# A minibinder against an Actinomycetes SAF domain-containing protein

The target is a SAF domain-containing protein from Actinomycetes, possibly a single domain of it, and the binder is a 79-residue minibinder. Every structure and binding effect described here is a computational prediction, not a measurement.

Target sequence: MAAQDALGTDAGTTVAVVAARDVAPGAPVGDGDVTEVPLSDDHLPDQAILRAEDAIGKLPAGPLTRGEVLTEPRFAGMALAESLTGTADAHIVAVAPRDSGLTPMLRTGDVVDVLAPGPEAGSARPVANGARVVLADDDGVVLLALPPGAAATVASAGLDLPLTLVLSR

Starting design: SRELRRRLRKAKVEKGQLQVYISQAEEAKARGLEGPDENEGRPLPDAKAIEKYIKRLKKRLREVIRLKKRLEREIARLQ

Modelled complex:
């Protein structure tokens, strides 16, 4: 019998990257979070990440479960931003909302409007409508996918102004 | 303390934005795609250039994380 060890790469298998432990959304993938395993070509997901070094530093948009095969759409990037917005040139912009009470409720794909303080006390003005949530991290930072013009407006406003997010859908 | 909280908010935003840029650049490297925001008018020409860009972003990220931690400690001391 010419069988090899189960961890060896045989014909019809490809080395893929899996989560070695649970990883929280918004936590950049570190060296100890991933491992390489042989996987049957028949079970290899599209867009699977094939080398551990290519996963390091990526930002999961949702929780990764130990043993999960890692794929590109799981992470904040162009593919996810295009999927959320329907826009080929979508950008992801970070905001730190003034009131972070909504942040724990946000999920990938939620729709929020972005407001800045208005000229009068207690007033607000819209900065962008229909931003798509990529993820919200434990520091209260929210990553938003938007078309390029809207993304630039939000990024510019957020430099000097406290922004407020309102969940719209 | 208002100024310290403003600086902390800016550091948190910069940290988040750098993490996005790094994640997008890693995606571009894996696919042979160009870098993220710089793609609007200027493509990254090869894997070596993309790796250098990623290293620069990671260096800046470490700096911002240290700044964020320092600001957090300063705010805590004033309470």
């Amino acid at each position: 019998m010419a069988a090899q060890d189960a961890l060896g790469t045989d014909a019809g298998t490809t080395v893929a990257v899996v989560a070695a432990r649970d990883v929280a959304p918004g936590a950049p993938v570190g060296d100890g979070d991933v491992t390489e395993v042989p996987l049957s070509d028949d079970h290899l997901p599209d867009q699977a990440i094939l080398r551990a070094e290519d996963a390091i530093g990526k930002l999961p948009a949702g929780p990764l479960t130990r043993g999960e095969v890692l794929t590109e759409p799981r992470f904040a990037g162009m593919a996810l931003a295009e999927s959320l917005t329907g826009t080929a040139d979508a950008h992801i912009v970070a905001v730190a909302p003034r009131d972070s009470g909504l942040t724990p409720m946000l999920r990938t794909g939620d729709v929020v409007d972005v407001l800045a303080p208005g000229p009068e006390a207690g007033s607000a003005r819209p900065v962008a409508n229909g931003a798509r949530v990529v993820l919200a991290d434990d520091d209260g930072v929210v990553l938003l996918a938007l078309p390029p013009g809207a993304a630039a407006t939000v990024a510019s406003a957020g430099l000097d102004l406290p922004l407020t997010l309102v969940l719209s859908r | 303390s208002r100024e310290l909280r403003r600086r902390l908010r800016k550091a948190k935003v910069e940290k988040g934005q750098l993490q996005v840029y790094i994640s997008q650049a890693e995606e571009a490297k894996a696919r042979g795609l160009e870098g993220p925001d710089e793609n609007e008018g200027r493509p990254l020409p090869d894997a070596k250039a993309i790796e250098k860009y990623i290293k620069r972003l990671k260096k800046r990220l470490r700096e911002v994380i240290r700044l964020k931690k320092r600001l957090e400690r300063e705010i805590a001391r004033l309470q």

## How the starting design sits

The binder lays helix 1 across the target. Near the start of that helix, Arg9 and Val13 rest on the target's Ala94 to Ala96 stretch, while Lys10 and Lys15 form salt bridges with target Asp160 and Asp139, respectively. In the middle, binder Gln17 hydrogen-bonds to a target strand, Gln19 meets target Pro28 and Leu59, and Val20 sits against target Ile92 and Leu143.

Farther along, binder Ser23 and Glu27 hydrogen-bond to the target backbone, and Gln24 lies against target Gly77. Helix 2 brings binder Lys68 and Glu72 close to target Asp139.

## The middle of helix 1 and the target's strands

The first trial is K12I, at a binder lysine that only grazes target Asp139 and Val141. In the prediction, the variant seems to bind less strongly than the parent sequence, meaning the best design so far. It cannot be placed reliably on the target, so there are no new contacts to explain the loss.

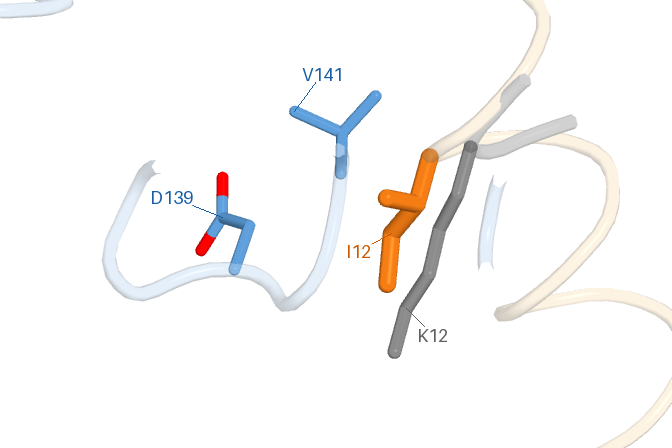
K12I beside target Asp139 and Val141, with the old side chain in gray, the new one in orange and target residues in blue. Throughout, dashed lines are the polar contacts of just the one model drawn; some don't hold up in repeat predictions, and the text doesn't count them.

K12Q replaces the same lightly engaged lysine with a neutral, polar side chain. If this change is applied, binding is predicted to go down. The pose is again uncertain. Since isoleucine and glutamine both remove a positive charge near target Asp139, that charge may matter more than the light contact suggests.

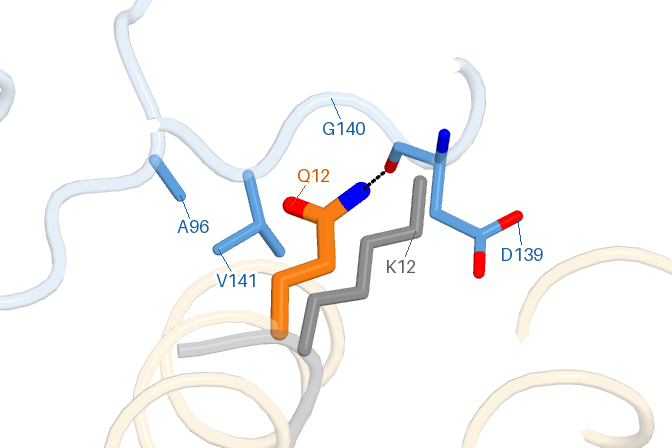
K12Q with target Ala96, Asp139, Gly140 and Val141.

G16A adds a methyl group where the binder's glycine makes faint contact with target Ala94, Val141 and Leu143. It leaves the binder's predicted hold far tighter than that of the parent sequence, and is carried forward. Ala16 nestles against target Val141, and binder Lys12 settles onto target Asp139, although binder Val13 loses touch with target Val95. The methyl probably fills a small hydrophobic gap, and alanine also favors a helix more than glycine does.

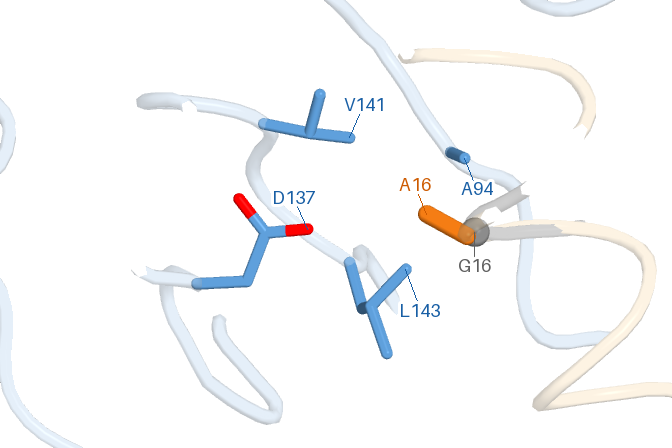
G16A among target Ala94, Asp137, Val141 and Leu143.

## The acidic rim and the binder's loop

K29Y puts an aromatic ring in place of a binder lysine that just brushes target Asp54. Of the two, the parent sequence and the variant, the better predicted binder is the parent by a wide margin. Tyr29 finds no lasting partner. Binder Ser23 also loses its hydrogen bond to target Leu59, and binder Gln24 leaves target Gly77, suggesting that this end of the helix sits less well.

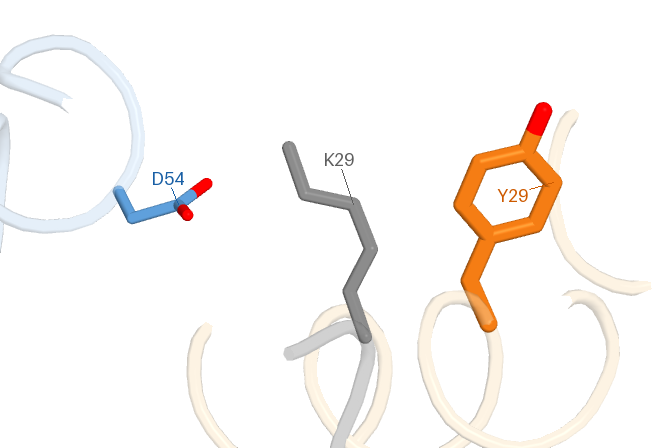
K29Y near target Asp54.

On helix 2, K68R alters a lysine that lies against target Asp139 and forms a salt bridge with it. The modelled variant appears to bind less strongly than the parent sequence. Arg68 keeps the bridge but not the close packing, and the bridge from binder Lys10 to target Asp160 disappears. Side-chain shape may count here as well as charge.

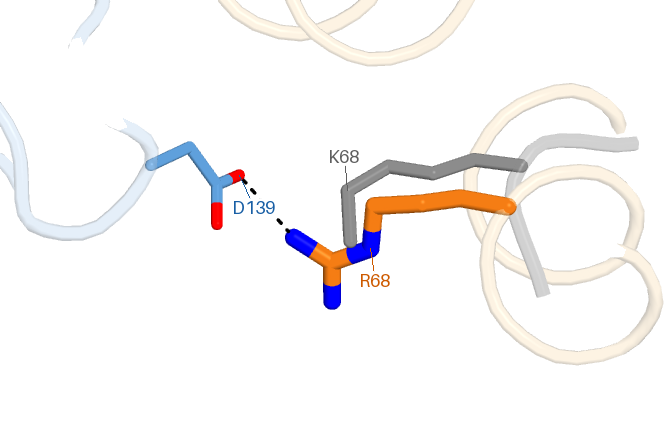
K68R beside target Asp139.

E27Y replaces a binder glutamate that rests on target Gly77 and Met78 and hydrogen-bonds to the backbone of Met78 and Ala79, close to the like charge of target Glu72. With this change, binding is expected to stay about flat, and the parent sequence is kept. Tyr27 leans on target Glu72 but gives up the backbone bonds, while binder Ser23 and Gln24 also lose contacts. The new packing and the relief of repulsion may offset those losses.

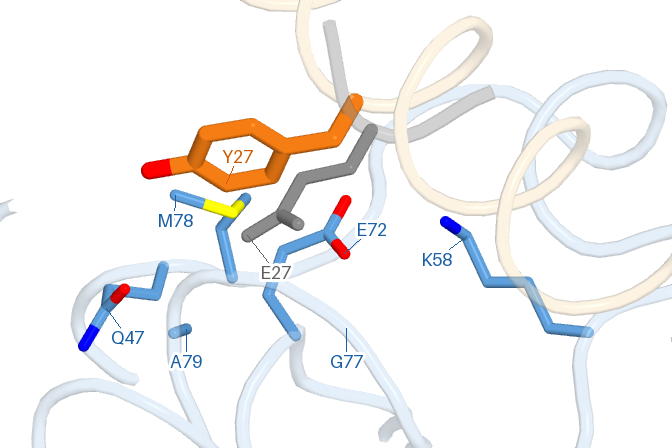
E27Y with target Lys58, Glu72, Gly77, Met78 and Ala79.

K29L substitutes leucine for the binder lysine at the edge of target Asp54. It leaves the computed hold looser than the parent's. Leu29 makes no consistent contact, and binder Glu26 comes away from target Lys58. Both tyrosine and leucine fall short here, perhaps because lysine offers a loose attraction to the acidic surface.

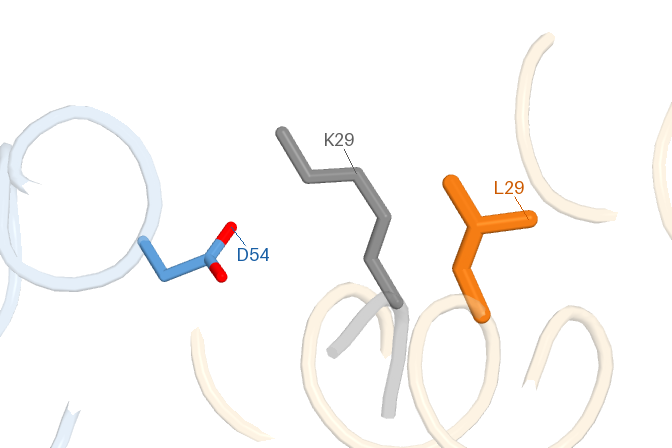
K29L near target Asp54.

G35I changes a glycine in the binder's loop that has no regular contact with the target. Between the parent sequence and this variant, the prediction favors the variant, so G35I joins G16A. Ile35 has no regular contact in this model either, so the interface does not explain the gain. One possibility is that the branched side chain restricts a flexible loop.

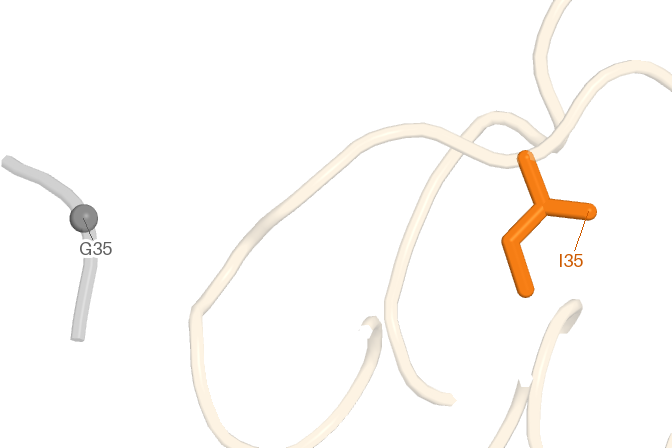
G35I, with the old binder laid onto the new pose and no target residue close enough to draw.

K68H puts histidine in place of the binder lysine that bridges to target Asp139. The variant seems, by computation, to bind far less strongly than the parent sequence. His68 hardly reaches the aspartate, binder Lys15 loses its own bridge to it, and binder Ala16 parts from target Val141. Histidine is shorter and mostly uncharged, which probably makes it a poor partner for this acidic loop.

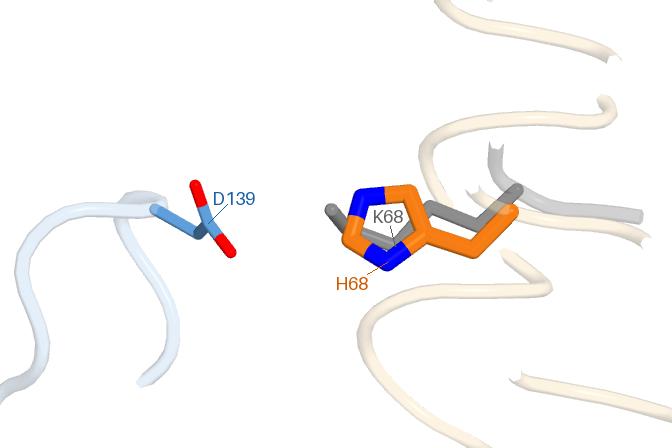
K68H beside target Asp139.

## Along the target's exposed backbone

K10Y replaces a binder lysine that pairs with target Asp160 and hydrogen-bonds to the backbone of target Leu159. If it is applied, predicted binding stays about level, and the change is not adopted. Tyr10 retains a backbone bond to Leu159 without the salt bridge, suggesting that this particular charge pair is dispensable.

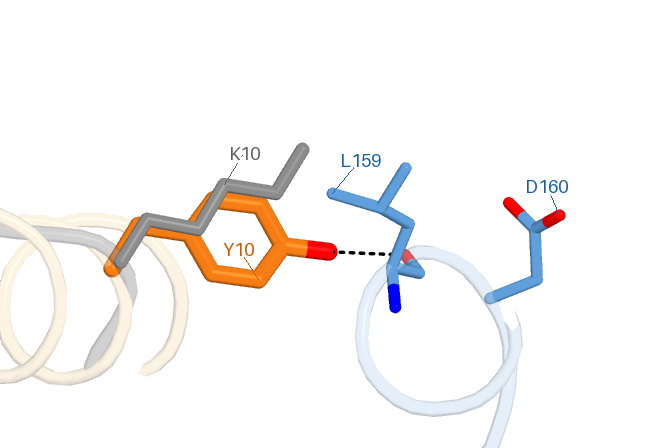
K10Y with target Leu159 and Asp160.

E27R reverses the charge of the binder glutamate that touches target Glu72, Gly77 and Met78 and bonds to the backbone of Met78 and Ala79. It leaves the modelled hold far looser than the parent's. Arg27 touches Met78 and gains a salt bridge to target Glu82, but the backbone bonds vanish, as does the contact between binder Gln24 and target Gly77. Glutamate probably caps the start of a target helix by accepting hydrogen bonds from its amides, which arginine's side chain cannot do.

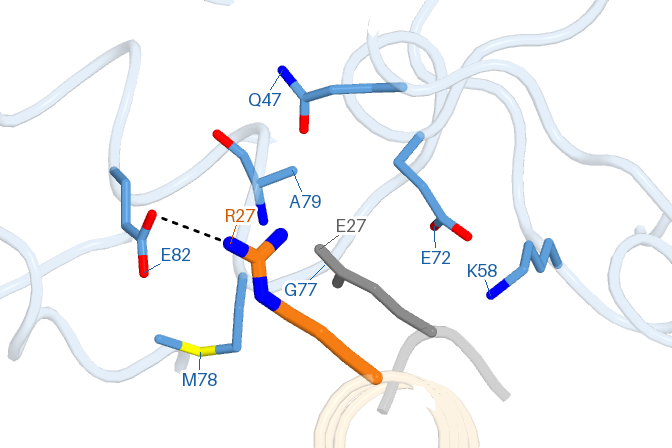
E27R with target Glu72, Gly77, Met78, Ala79 and Glu82.

E27Q keeps the approximate shape of that backbone-bonded glutamate while removing its charge. Of the parent sequence and this variant, the parent is the better predicted binder. Gln27 only skims target Lys58 and Glu72, and binder Gln24 again leaves target Gly77. Relieving repulsion is apparently not enough to pay for the lost backbone bonds, whereas tyrosine may compensate through the packing of its ring.

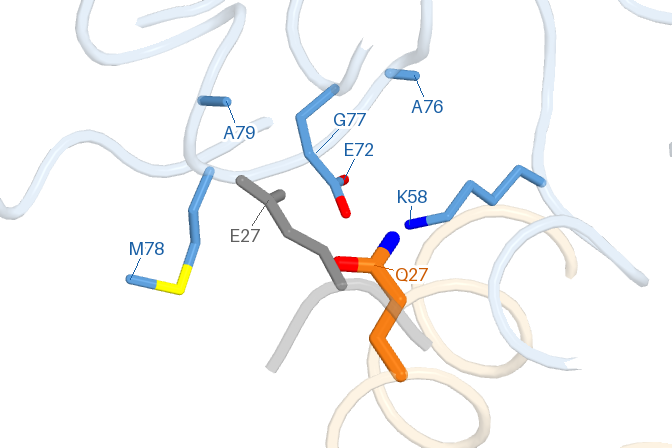
E27Q with target Lys58, Glu72 and Ala76 through Ala79.

Q17L replaces a binder glutamine that lies along target Val93 and Ala94 and hydrogen-bonds to the backbone of Ile92 and Ala94. The variant appears in the prediction to bind less strongly than the parent sequence. Leu17 still touches Ala94, and binder Lys68 gains packing against target Asp139. Leucine's side chain cannot hydrogen-bond, however, and probably leaves the edge of the target strand unsatisfied.

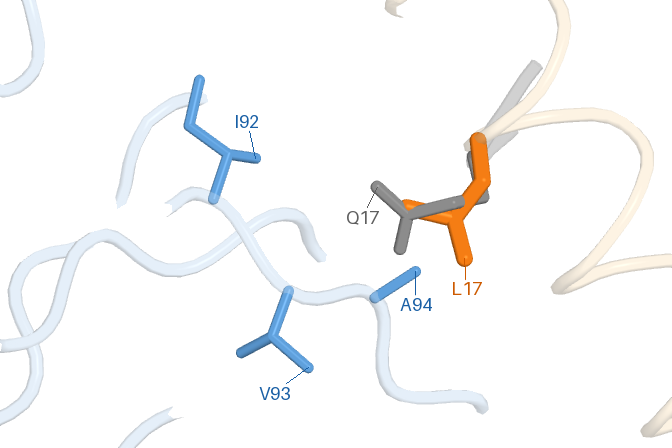
Q17L along target Ile92, Val93 and Ala94.

## The binder's tail and the surface around target Lys58

Q79S changes the binder's C-terminal residue, which has no persistent contact with the target. With serine there, binding is predicted to stay about the same, and the parent sequence stands. Ser79 is equally unengaged, as fits a position outside the interface.

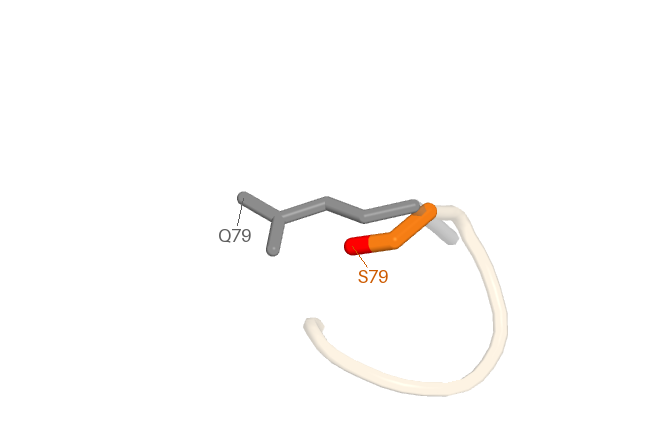
Q79S, with no target residue near enough to be shown.

Q19V shortens a binder side chain that rests against target Leu59. The change leaves the expected hold looser than that of the parent sequence. Val19 still meets Leu59, so the contacts offer no clear cause. Valine's weaker preference for helices may contribute.

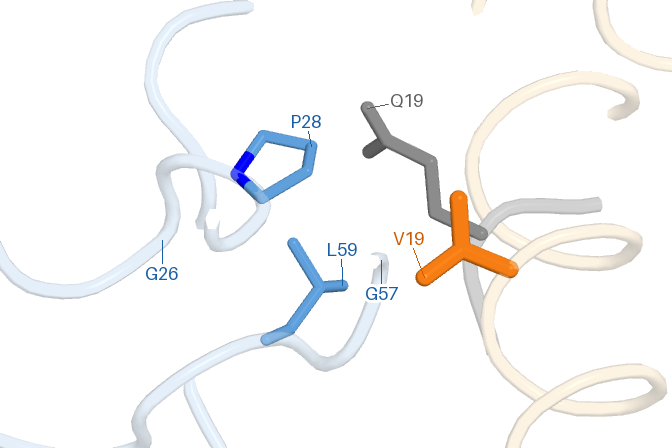
Q19V with target Gly26, Pro28, Gly57 and Leu59.

S23R enlarges a binder serine that sits against target Lys58 and hydrogen-bonds to the backbone of target Leu59 and Ala76. Of the two sequences, the parent is predicted to be by far the better binder. Arg23 keeps only the Lys58 contact. Binder Lys12 gains a backbone bond to target Asp139, but binder Lys15, Gln24 and Glu27 all lose interactions. A long, positive side chain beside a target lysine probably fits badly enough to shift the helix.

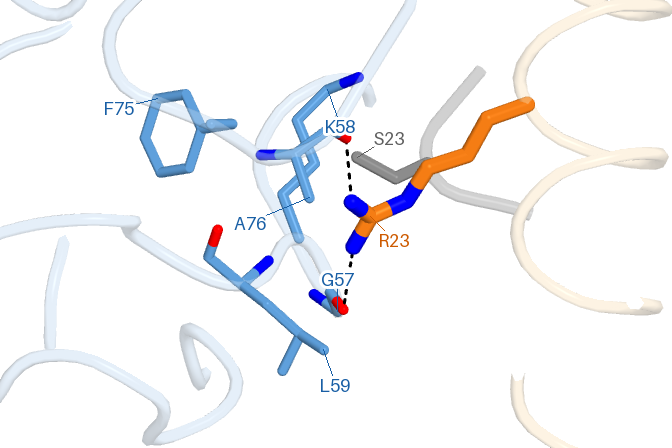
S23R with target Gly57, Lys58, Leu59, Phe75 and Ala76.

E26I exchanges a binder glutamate near the like-charged target Asp54 for isoleucine. The modelled variant seems to bind more strongly than the parent sequence, and the change is kept. Ile26 lies against target Asp54, Gly57 and Lys58. Both reduced repulsion and added packing could help, and this trial does not separate them.

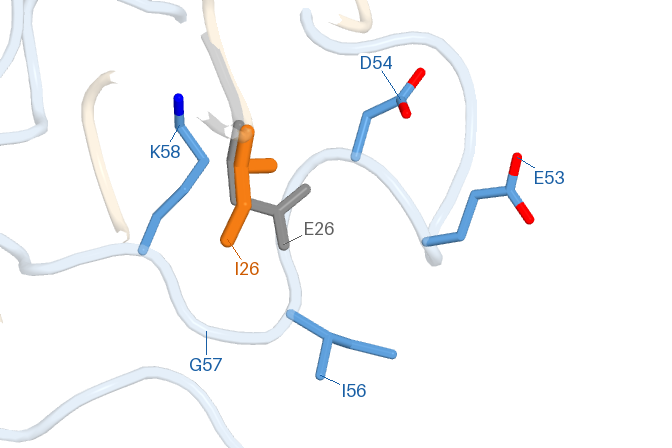
E26I with target Glu53, Asp54, Ile56, Gly57 and Lys58.

## The whole interface

The best design overall is G16A/E26I/G35I, which has a confidently modelled interface and is predicted to bind far better than the starting design.

Final sequence: SRELRRRLRKAKVEKAQLQVYISQAIEAKARGLEIPDENEGRPLPDAKAIEKYIKRLKKRLREVIRLKKRLEREIARLQ

Helix 1 still supplies most of the interface. At its far end, binder Ala30 meets target Asp54 and binder Arg31 meets target Glu72. Leu33 and Ile35 of the binder's loop both rest on target Met78, although Ile35 shows no such contact before E26I is added.

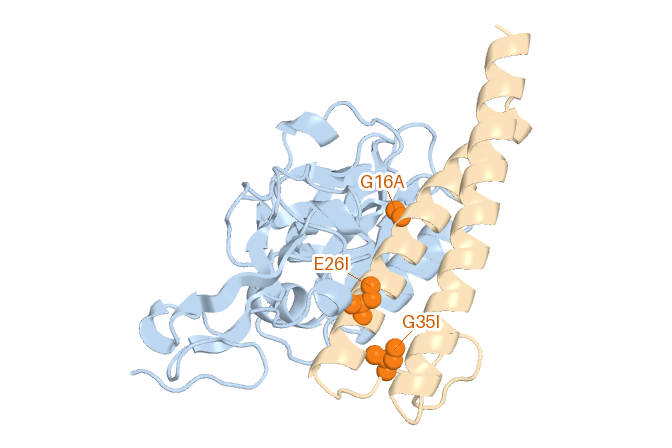
The final complex, with the target in pale blue, the binder in pale orange and the side chains of G16A/E26I/G35I as orange spheres.

## What the target wants from a binder

The predictions favor a helix with compact hydrophobic side chains facing the target's strands, with alanine much preferred to glycine at binder position 16. Binder Val13 and Val20 complete that face, though neither is varied here. Isoleucine is favored over glutamate at binder position 26, beside target Asp54, and over glycine at loop position 35.

They also favor polar side chains that satisfy exposed target backbone: binder Gln17 along the strand, a small Ser23 by target Leu59 and Ala76, and Glu27 at target Met78 and Ala79. Tyrosine is the only replacement tried at 27 that holds level. Lysine is preferred at binder positions 12 and 68, which join Lys15 around target Asp139, and at 29, near target Asp54. Binder positions 10 and 79 tolerate the changes tried.

On these predictions, the things to avoid in the binder are arginine at 23 or 27, glutamine at 27, leucine at 17, valine at 19, and the loss of lysine at 12, 29 or 68, where even the conservative K68R falls short.